# Fitting a nanobody to a bacterial DUF4160 protein

A leucine sits among charged and polar neighbors in a strand of this bacterial DUF4160 domain-containing protein. That strand, its flanking loops and a charge-rich helix formed the site for a nanobody. All structures and binding effects here were inferred by computation, not observed.

Target: MSPTVFRDGEFRFFFFSREESRPHIHVSHPDGEAKFWLSPTVELARNIGLSSQRIKEAERLVETRQQEIIDAWNNHFCG

Starting nanobody: QVQLVESGGGLVQAGGSLRLSCAASGSISDLNRVGWYRQAPGKQRELVAVIKSSGRTHYADSVEGRSTISSDNAKNTVYLQLSSLKPEDTAVYYCNAKDVRSTPDGRIPEYWGQGTQVTVSS

Modelled complex:
Amino acid sequence: MSPTVFRDGEFRFFFFSREESRPHIHVSHPDGEAKFWLSPTVELARNIGLSSQRIKEAERLVETRQQEIIDAWNNHFCG
Amino acid sequence: QVQLVESGGGLVQAGGSLRLSCAASGSISDLNRVGWYRQAPGKQRELVAVIKSSGRTHYADSVEGRSTISSDNAKNTVYLQLSSLKPEDTAVYYCNAKDVRSTPDGRIPEYWGQGTQVTVSS
Repeated sequence: MSPTVFRDGEFRFFFFSREESRPHIHVSHPDGEAKFWLSPTVELARNIGLSSQRIKEAERLVETRQQEIIDAWNNHFCG
Repeated sequence: QVQLVESGGGLVQAGGSLRLSCAASGSISDLNRVGWYRQAPGKQRELVAVIKSSGRTHYADSVEGRSTISSDNAKNTVYLQLSSLKPEDTAVYYCNAKDVRSTPDGRIPEYWGQGTQVTVSS
């Protein structure tokens, strides 16, 4: 099971794999899933099924915790 | 399909200012983000500034405090104001945008302009 970094409402934010060295985070939701790059800025990388409004909500949550998530990424994959 | 056309580049003396424009062929309100990148000869392309559809902005450390990114949705144009220009700001500046929507396979369409040259002389 992929580790959960945090949850907010119906969103689950988690790390999946390190196949791509660029720090990123996945999000799941009942409507679908997405992926965001974390650096140099939070950037939508993929979206399957999430509406523009859901993406905007998820992006804001990732942006709010951006450094926290980057630190968690480094601890999980580099530490 | 969105086309991006940059303008406003040119030769300027150090300490001067320029405003770069990125005109989009479609509505910029349909774009998730619009950003500016630059590439100097022999260097990798690097992010300069981004404005997201939410209005949030981000600046690279090298231009923070000397640049402002803004949008005019009525004109479908994004601006990058650069001030206190230095010779190291010399580069081709590219406009970049990502769509609000994804393709059926989940990819986010991305658009690039052809670039505008900025040259800063001492």

Numbering is sequential along each chain, with no antibody scheme. Each round modified the best design so far, the incumbent.

## CDR3 along the target's strand

Round 1 tried G106S in the nanobody's CDR3, where glycine made a backbone-to-backbone hydrogen bond with target N47. Computed binding stayed about level, and the change was dropped. Serine kept that bond, added one to target R46 and touched I48, without evident benefit.

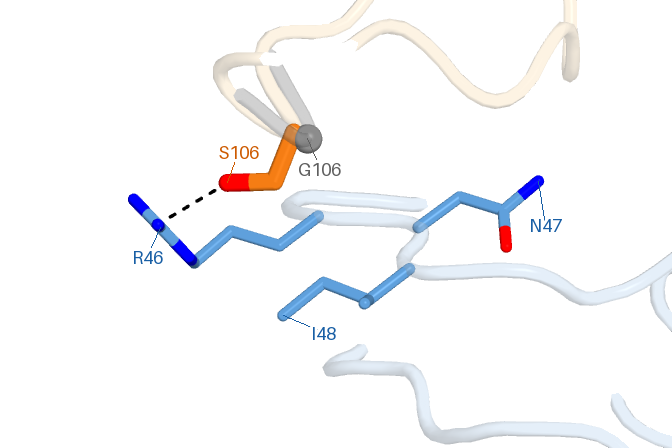
G106S beside target R46, N47 and I48, with the old side chain gray, the new one orange and target residues blue. Only one of the repeated predictions is pictured each time, with dashes for its possible hydrogen bonds; a bond that most other predictions lack is treated as absent in the text.

Round 2 made S102A, removing a serine that lay against target N47 and hydrogen-bonded to its backbone. Computed binding hardly moved, so serine stayed. Alanine kept the contact without the bond, suggesting that the hydroxyl was dispensable.

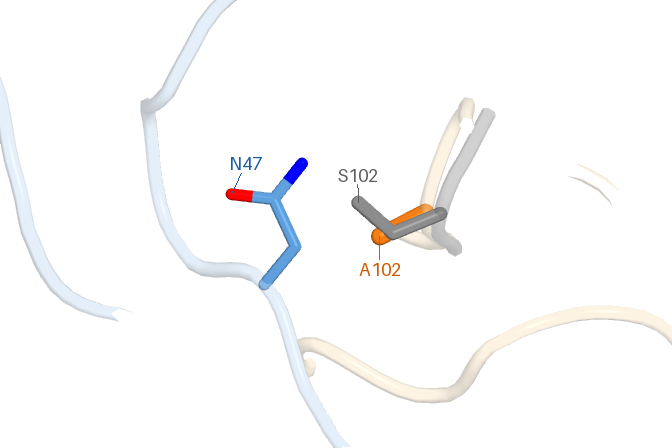
S102A beside target N47.

In round 3, I108D replaced an isoleucine resting on target L44 and R46. Computed binding went down, and the complex could not be modelled reliably. Aspartate might have paired with the arginine, but putting a charge beside leucine in place of a hydrophobic contact probably cost more.

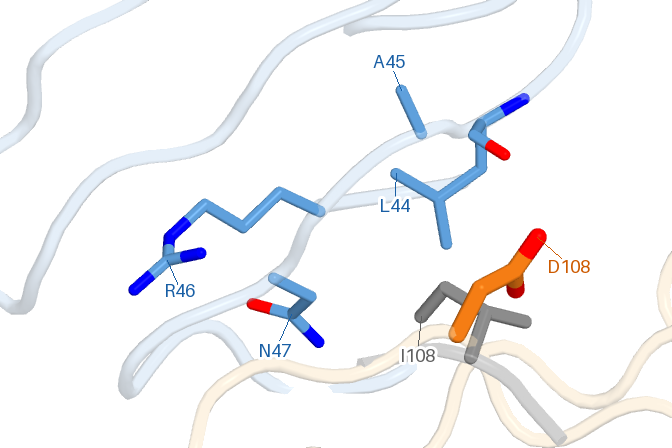
I108D with target L44 through N47.

## The target's helix and strand

Round 4 brought R56S to CDR2, where the arginine leaned on target E63 in a salt bridge. The starting design stayed on, as computed binding was similar. Serine hydrogen-bonded to E63, apparently an adequate substitute, although binder K52 lost its salt bridge to target E59.

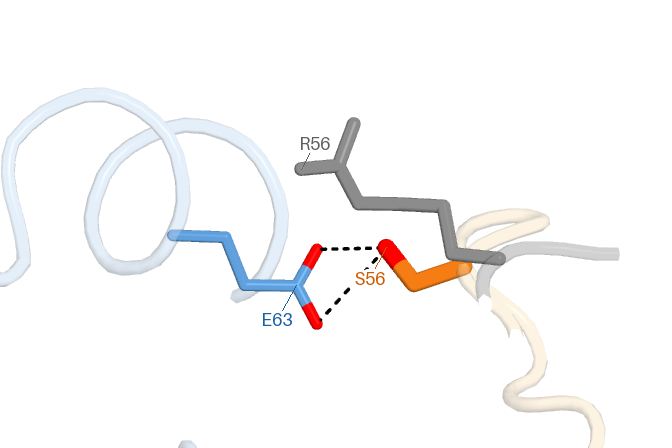
R56S beside target E63.

G106Q, in round 5, revisited the glycine bonded to target N47. There was no real shift in computed binding, and glycine remained. Glutamine lay against target R46 and I48, while the backbone bonds from binder positions 105 and 106 disappeared. Binder V100 gained one to target N47, perhaps compensating.

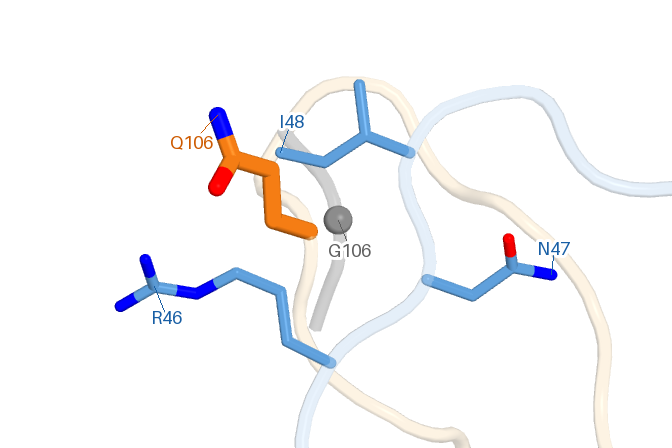
G106Q with target R46, N47 and I48.

Round 6 tested N32S in CDR1, where asparagine only grazed target L44 and E59. Computed binding held steady, and the change was set aside. Serine settled against L44, and binder S53 and S54 gained hydrogen bonds to the helix, but losses elsewhere, including the K52 bridge to target E59, may have offset this.

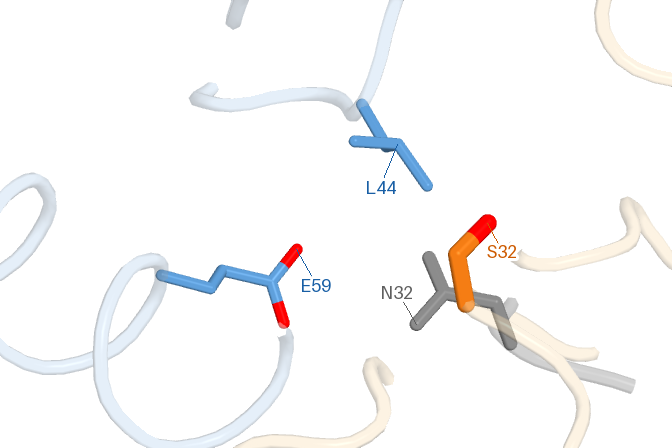
N32S with target L44 and E59.

Round 7 paired K52T with S54R. The lysine had bonded to the backbone of target V42 and bridged to E59 and E63, whereas the serine had no steady partner. Together they left computed binding about where it was, and neither was kept. Threonine touched target T41, while arginine lay along E59, R60 and E63, taking a salt bridge to E63 as binder R56 lost its own. One change may have masked the other.

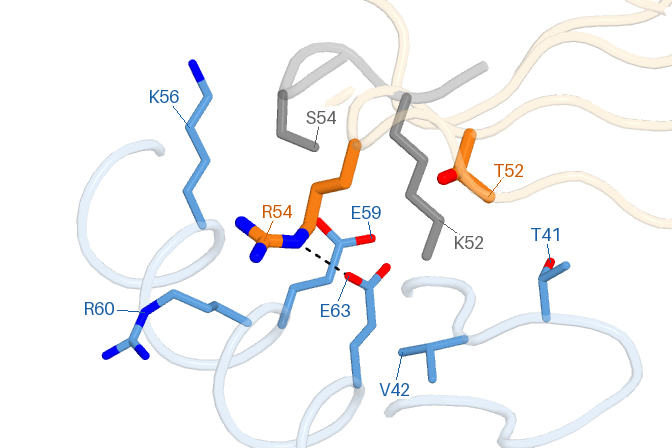
K52T and S54R with target T41, V42, K56, E59, R60 and E63.

Round 8 combined S102F and G106A, replacing residues that both hydrogen-bonded to target N47. Down went computed binding, with no dependable placement of the nanobody. A bulky ring may have crowded the loop, or alanine may have restricted a backbone that glycine left flexible; the pair could not separate these possibilities.

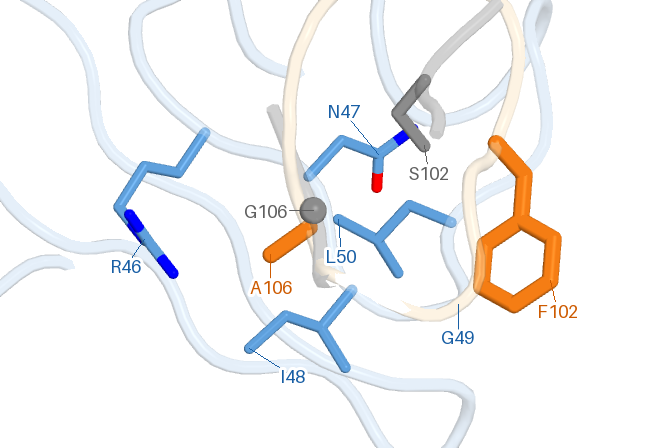
S102F and G106A with target R46 through L50.

## CDR2 facing the glutamates

Round 9 used K52H to alter only the lysine linking target V42, E59 and E63. Computed binding was essentially unchanged, and lysine stayed. Histidine merely brushed V42 and E59. The salt bridges thus seemed replaceable, perhaps because binder D30 and V100 gained hydrogen bonds to target S52 and N47, respectively.

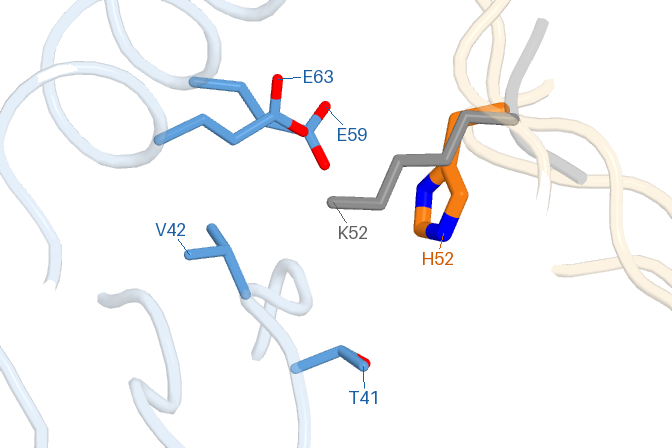
K52H with target T41, V42, E59 and E63.

R56N, in round 10, again replaced the arginine paired with target E63. The result was a tie in computed binding, leaving the incumbent in place. Like serine, asparagine hydrogen-bonded to E63, further evidence that a neutral donor could serve here.

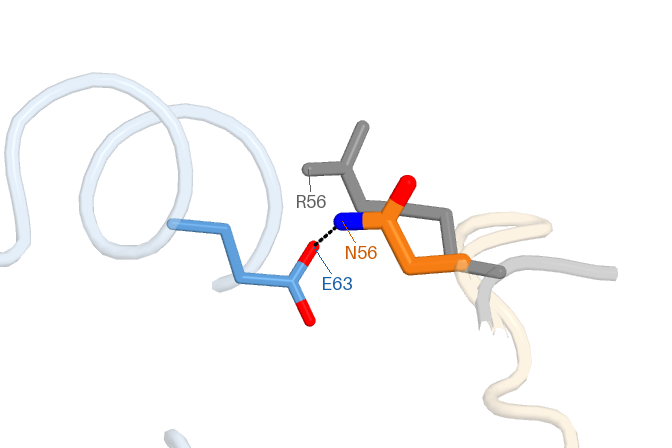
R56N beside target E63.

Round 11 made S54T, adding a methyl group to the serine that lacked a steady contact. Computed binding went up, and this became the incumbent. Threonine nestled against target E59, R60 and E63 and hydrogen-bonded to E63. Its methyl plausibly met the carbon portions of those long side chains while its hydroxyl served the carboxylate. The nanobody also shifted, gaining contacts with target L44, N47 and S52 and losing others, so the benefit may not have been purely local.

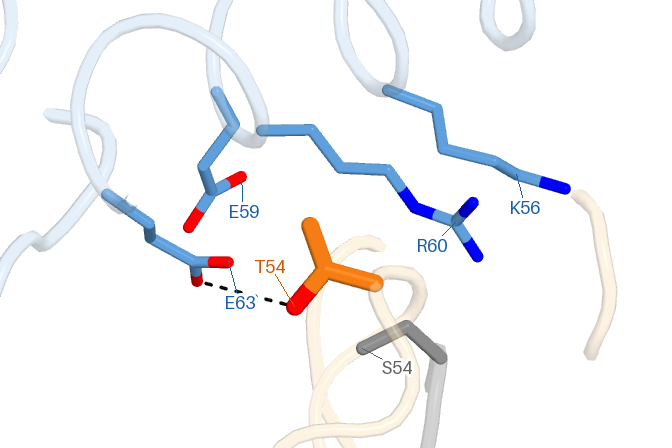
S54T with target K56, E59, R60 and E63.

## CDR2 and CDR3 across the site

Round 12 tried S102V. The serine now rested on target N47 and bonded to its backbone through both main chain and side chain. Computed binding fell, and valine was rejected. It made only glancing contact with target N47 and G49. Since alanine had been tolerated earlier, branched bulk seemed a likelier cause than the missing hydroxyl.

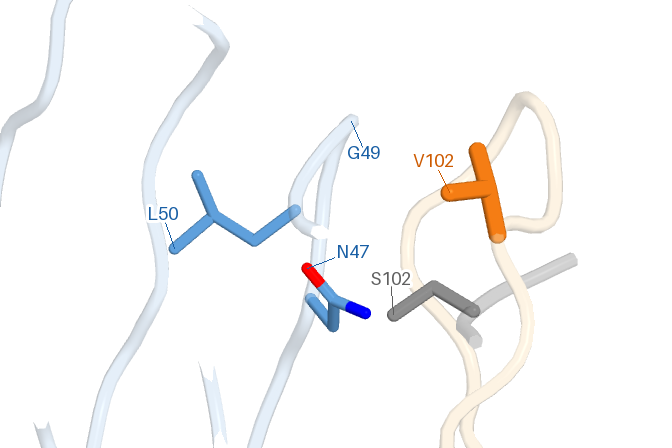
S102V with target N47, G49 and L50, the old binder laid onto the new pose.

Round 13 joined R56T to I108L. By then the arginine touched target E63 without a salt bridge, and the isoleucine still met target L44 and R46. The pair raised computed binding, and both were carried forward. Threonine hydrogen-bonded to E63, and leucine preserved a hydrophobic contact with L44. Binder D105 and G106 regained backbone bonds to the strand as S102 lost one. Neither change could be credited alone.

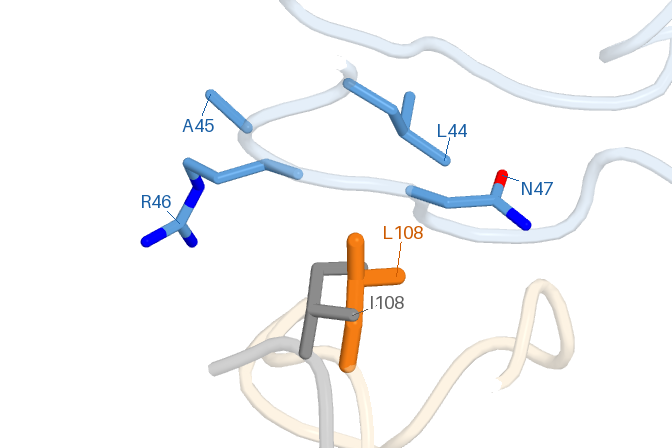
I108L with target L44 through N47.

In round 14, S53V replaced a serine that skimmed target K56 and E59. Computed binding declined, so the incumbent stood. Valine pressed against K56, and binder K98 gained a salt bridge to target E43. These gains did not explain the decline, though a hydrophobic group may be ill suited to such charged surroundings.

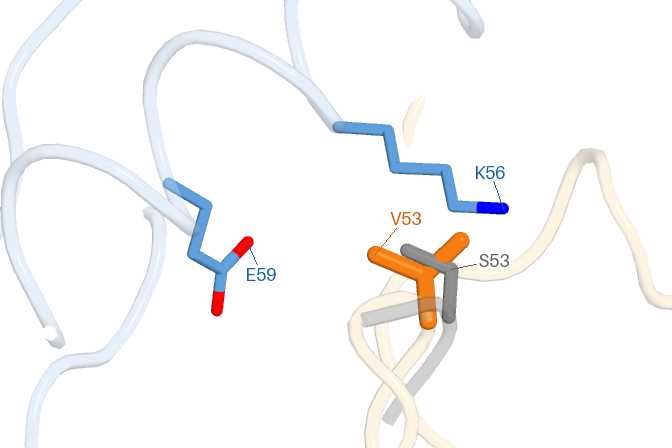
S53V with target K56 and E59.

Round 15 introduced R101F in CDR3, where arginine had only a faint contact with target N47. With computed binding going up, this design took over. Phenylalanine lay against target S51, and binder S102 recovered its main-chain bond to N47, while D105 and G106 lost theirs to the strand. The ring probably offered a firmer contact surface than the flexible arginine.

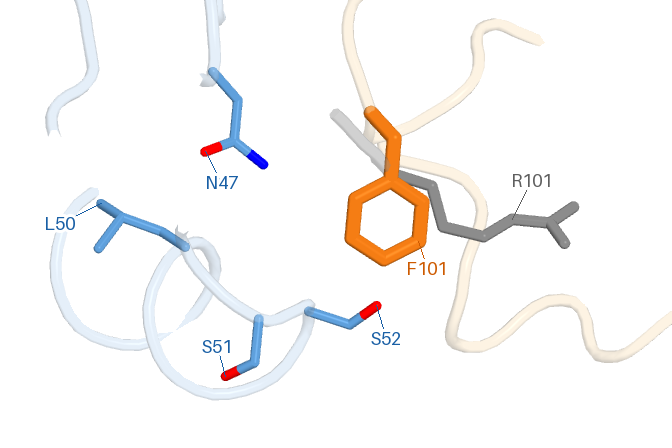
R101F with target N47, L50, S51 and S52.

Round 16 tested S102Y on the serine bonded to the backbone of target N47. Computed binding dropped sharply, and serine was retained. Tyrosine lay against target R46 and N47 and bonded to the backbone of A45, but the bonds to N47 were gone. As with valine, and possibly phenylalanine, extra bulk seemed to disturb the loop's fit.

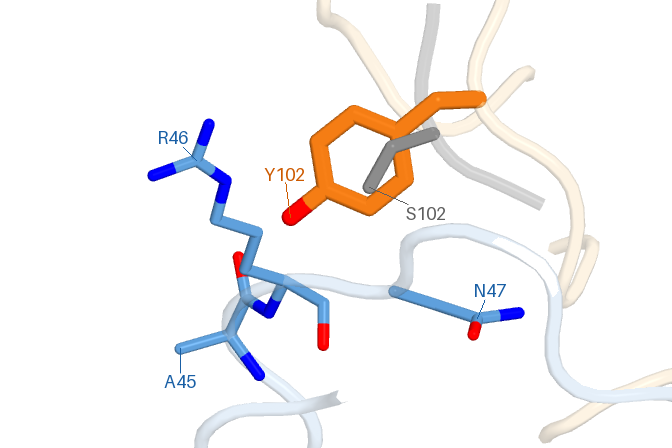
S102Y with target A45, R46 and N47.

Round 17 made T54R, replacing the threonine that touched target E59, R60 and E63 and hydrogen-bonded to E63. Computed binding went down steeply, and threonine stayed. Arginine touched R60 and formed a salt bridge with E63, but lost E59, and binder T56 lost its bond to E63. Arginine here had been tolerated in round 7, when it replaced serine and binder K52 was gone. This time it displaced a well-fitted threonine and may have competed with that lysine.

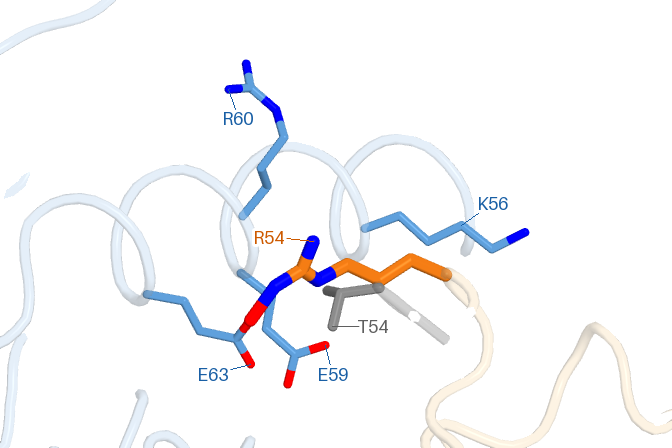
T54R with target K56, E59, R60 and E63.

## The whole interface

The best design came from round 15 and carried S54T, R56T, R101F and I108L. Its computed binding was far above that of the start, and its interface was predicted with confidence.

Final nanobody: QVQLVESGGGLVQAGGSLRLSCAASGSISDLNRVGWYRQAPGKQRELVAVIKSTGTTHYADSVEGRSTISSDNAKNTVYLQLSSLKPEDTAVYYCNAKDVFSTPDGRLPEYWGQGTQVTVSS

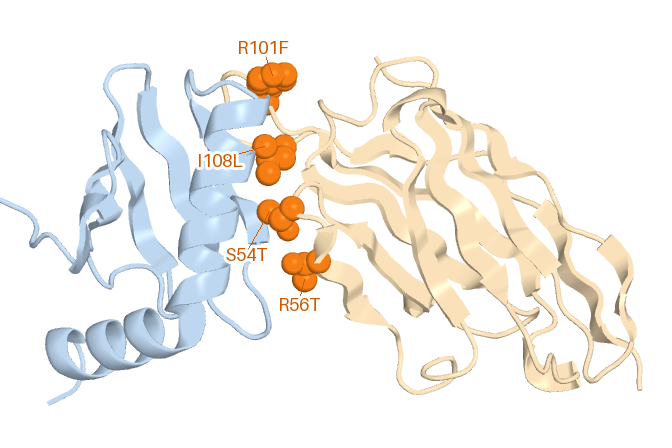
The final complex, target pale blue and binder pale orange, with side chains that differ from the start as orange spheres.

At the target's helix, the predictions favor compact polar side chains. Threonine at binder position 54 fitted against E59, R60 and E63, and a neutral hydrogen-bond donor at binder position 56 sufficed for E63. Binder K52 bridged to both glutamates but appeared replaceable, while R33 paired with target E43 and was never varied.

Along the strand, they favor a hydrophobic residue at binder position 108 against target L44, and a small one at position 102, where the main chain could bond to target N47. Just beyond, phenylalanine at binder position 101 suited target S51, with neighboring V100 against target S52 and I55.

The models argue against aspartate at binder position 108, branched or aromatic bulk at 102, valine at 53, and arginine in place of threonine at 54. Extra contacts, even salt bridges, were no guarantee of stronger predicted binding.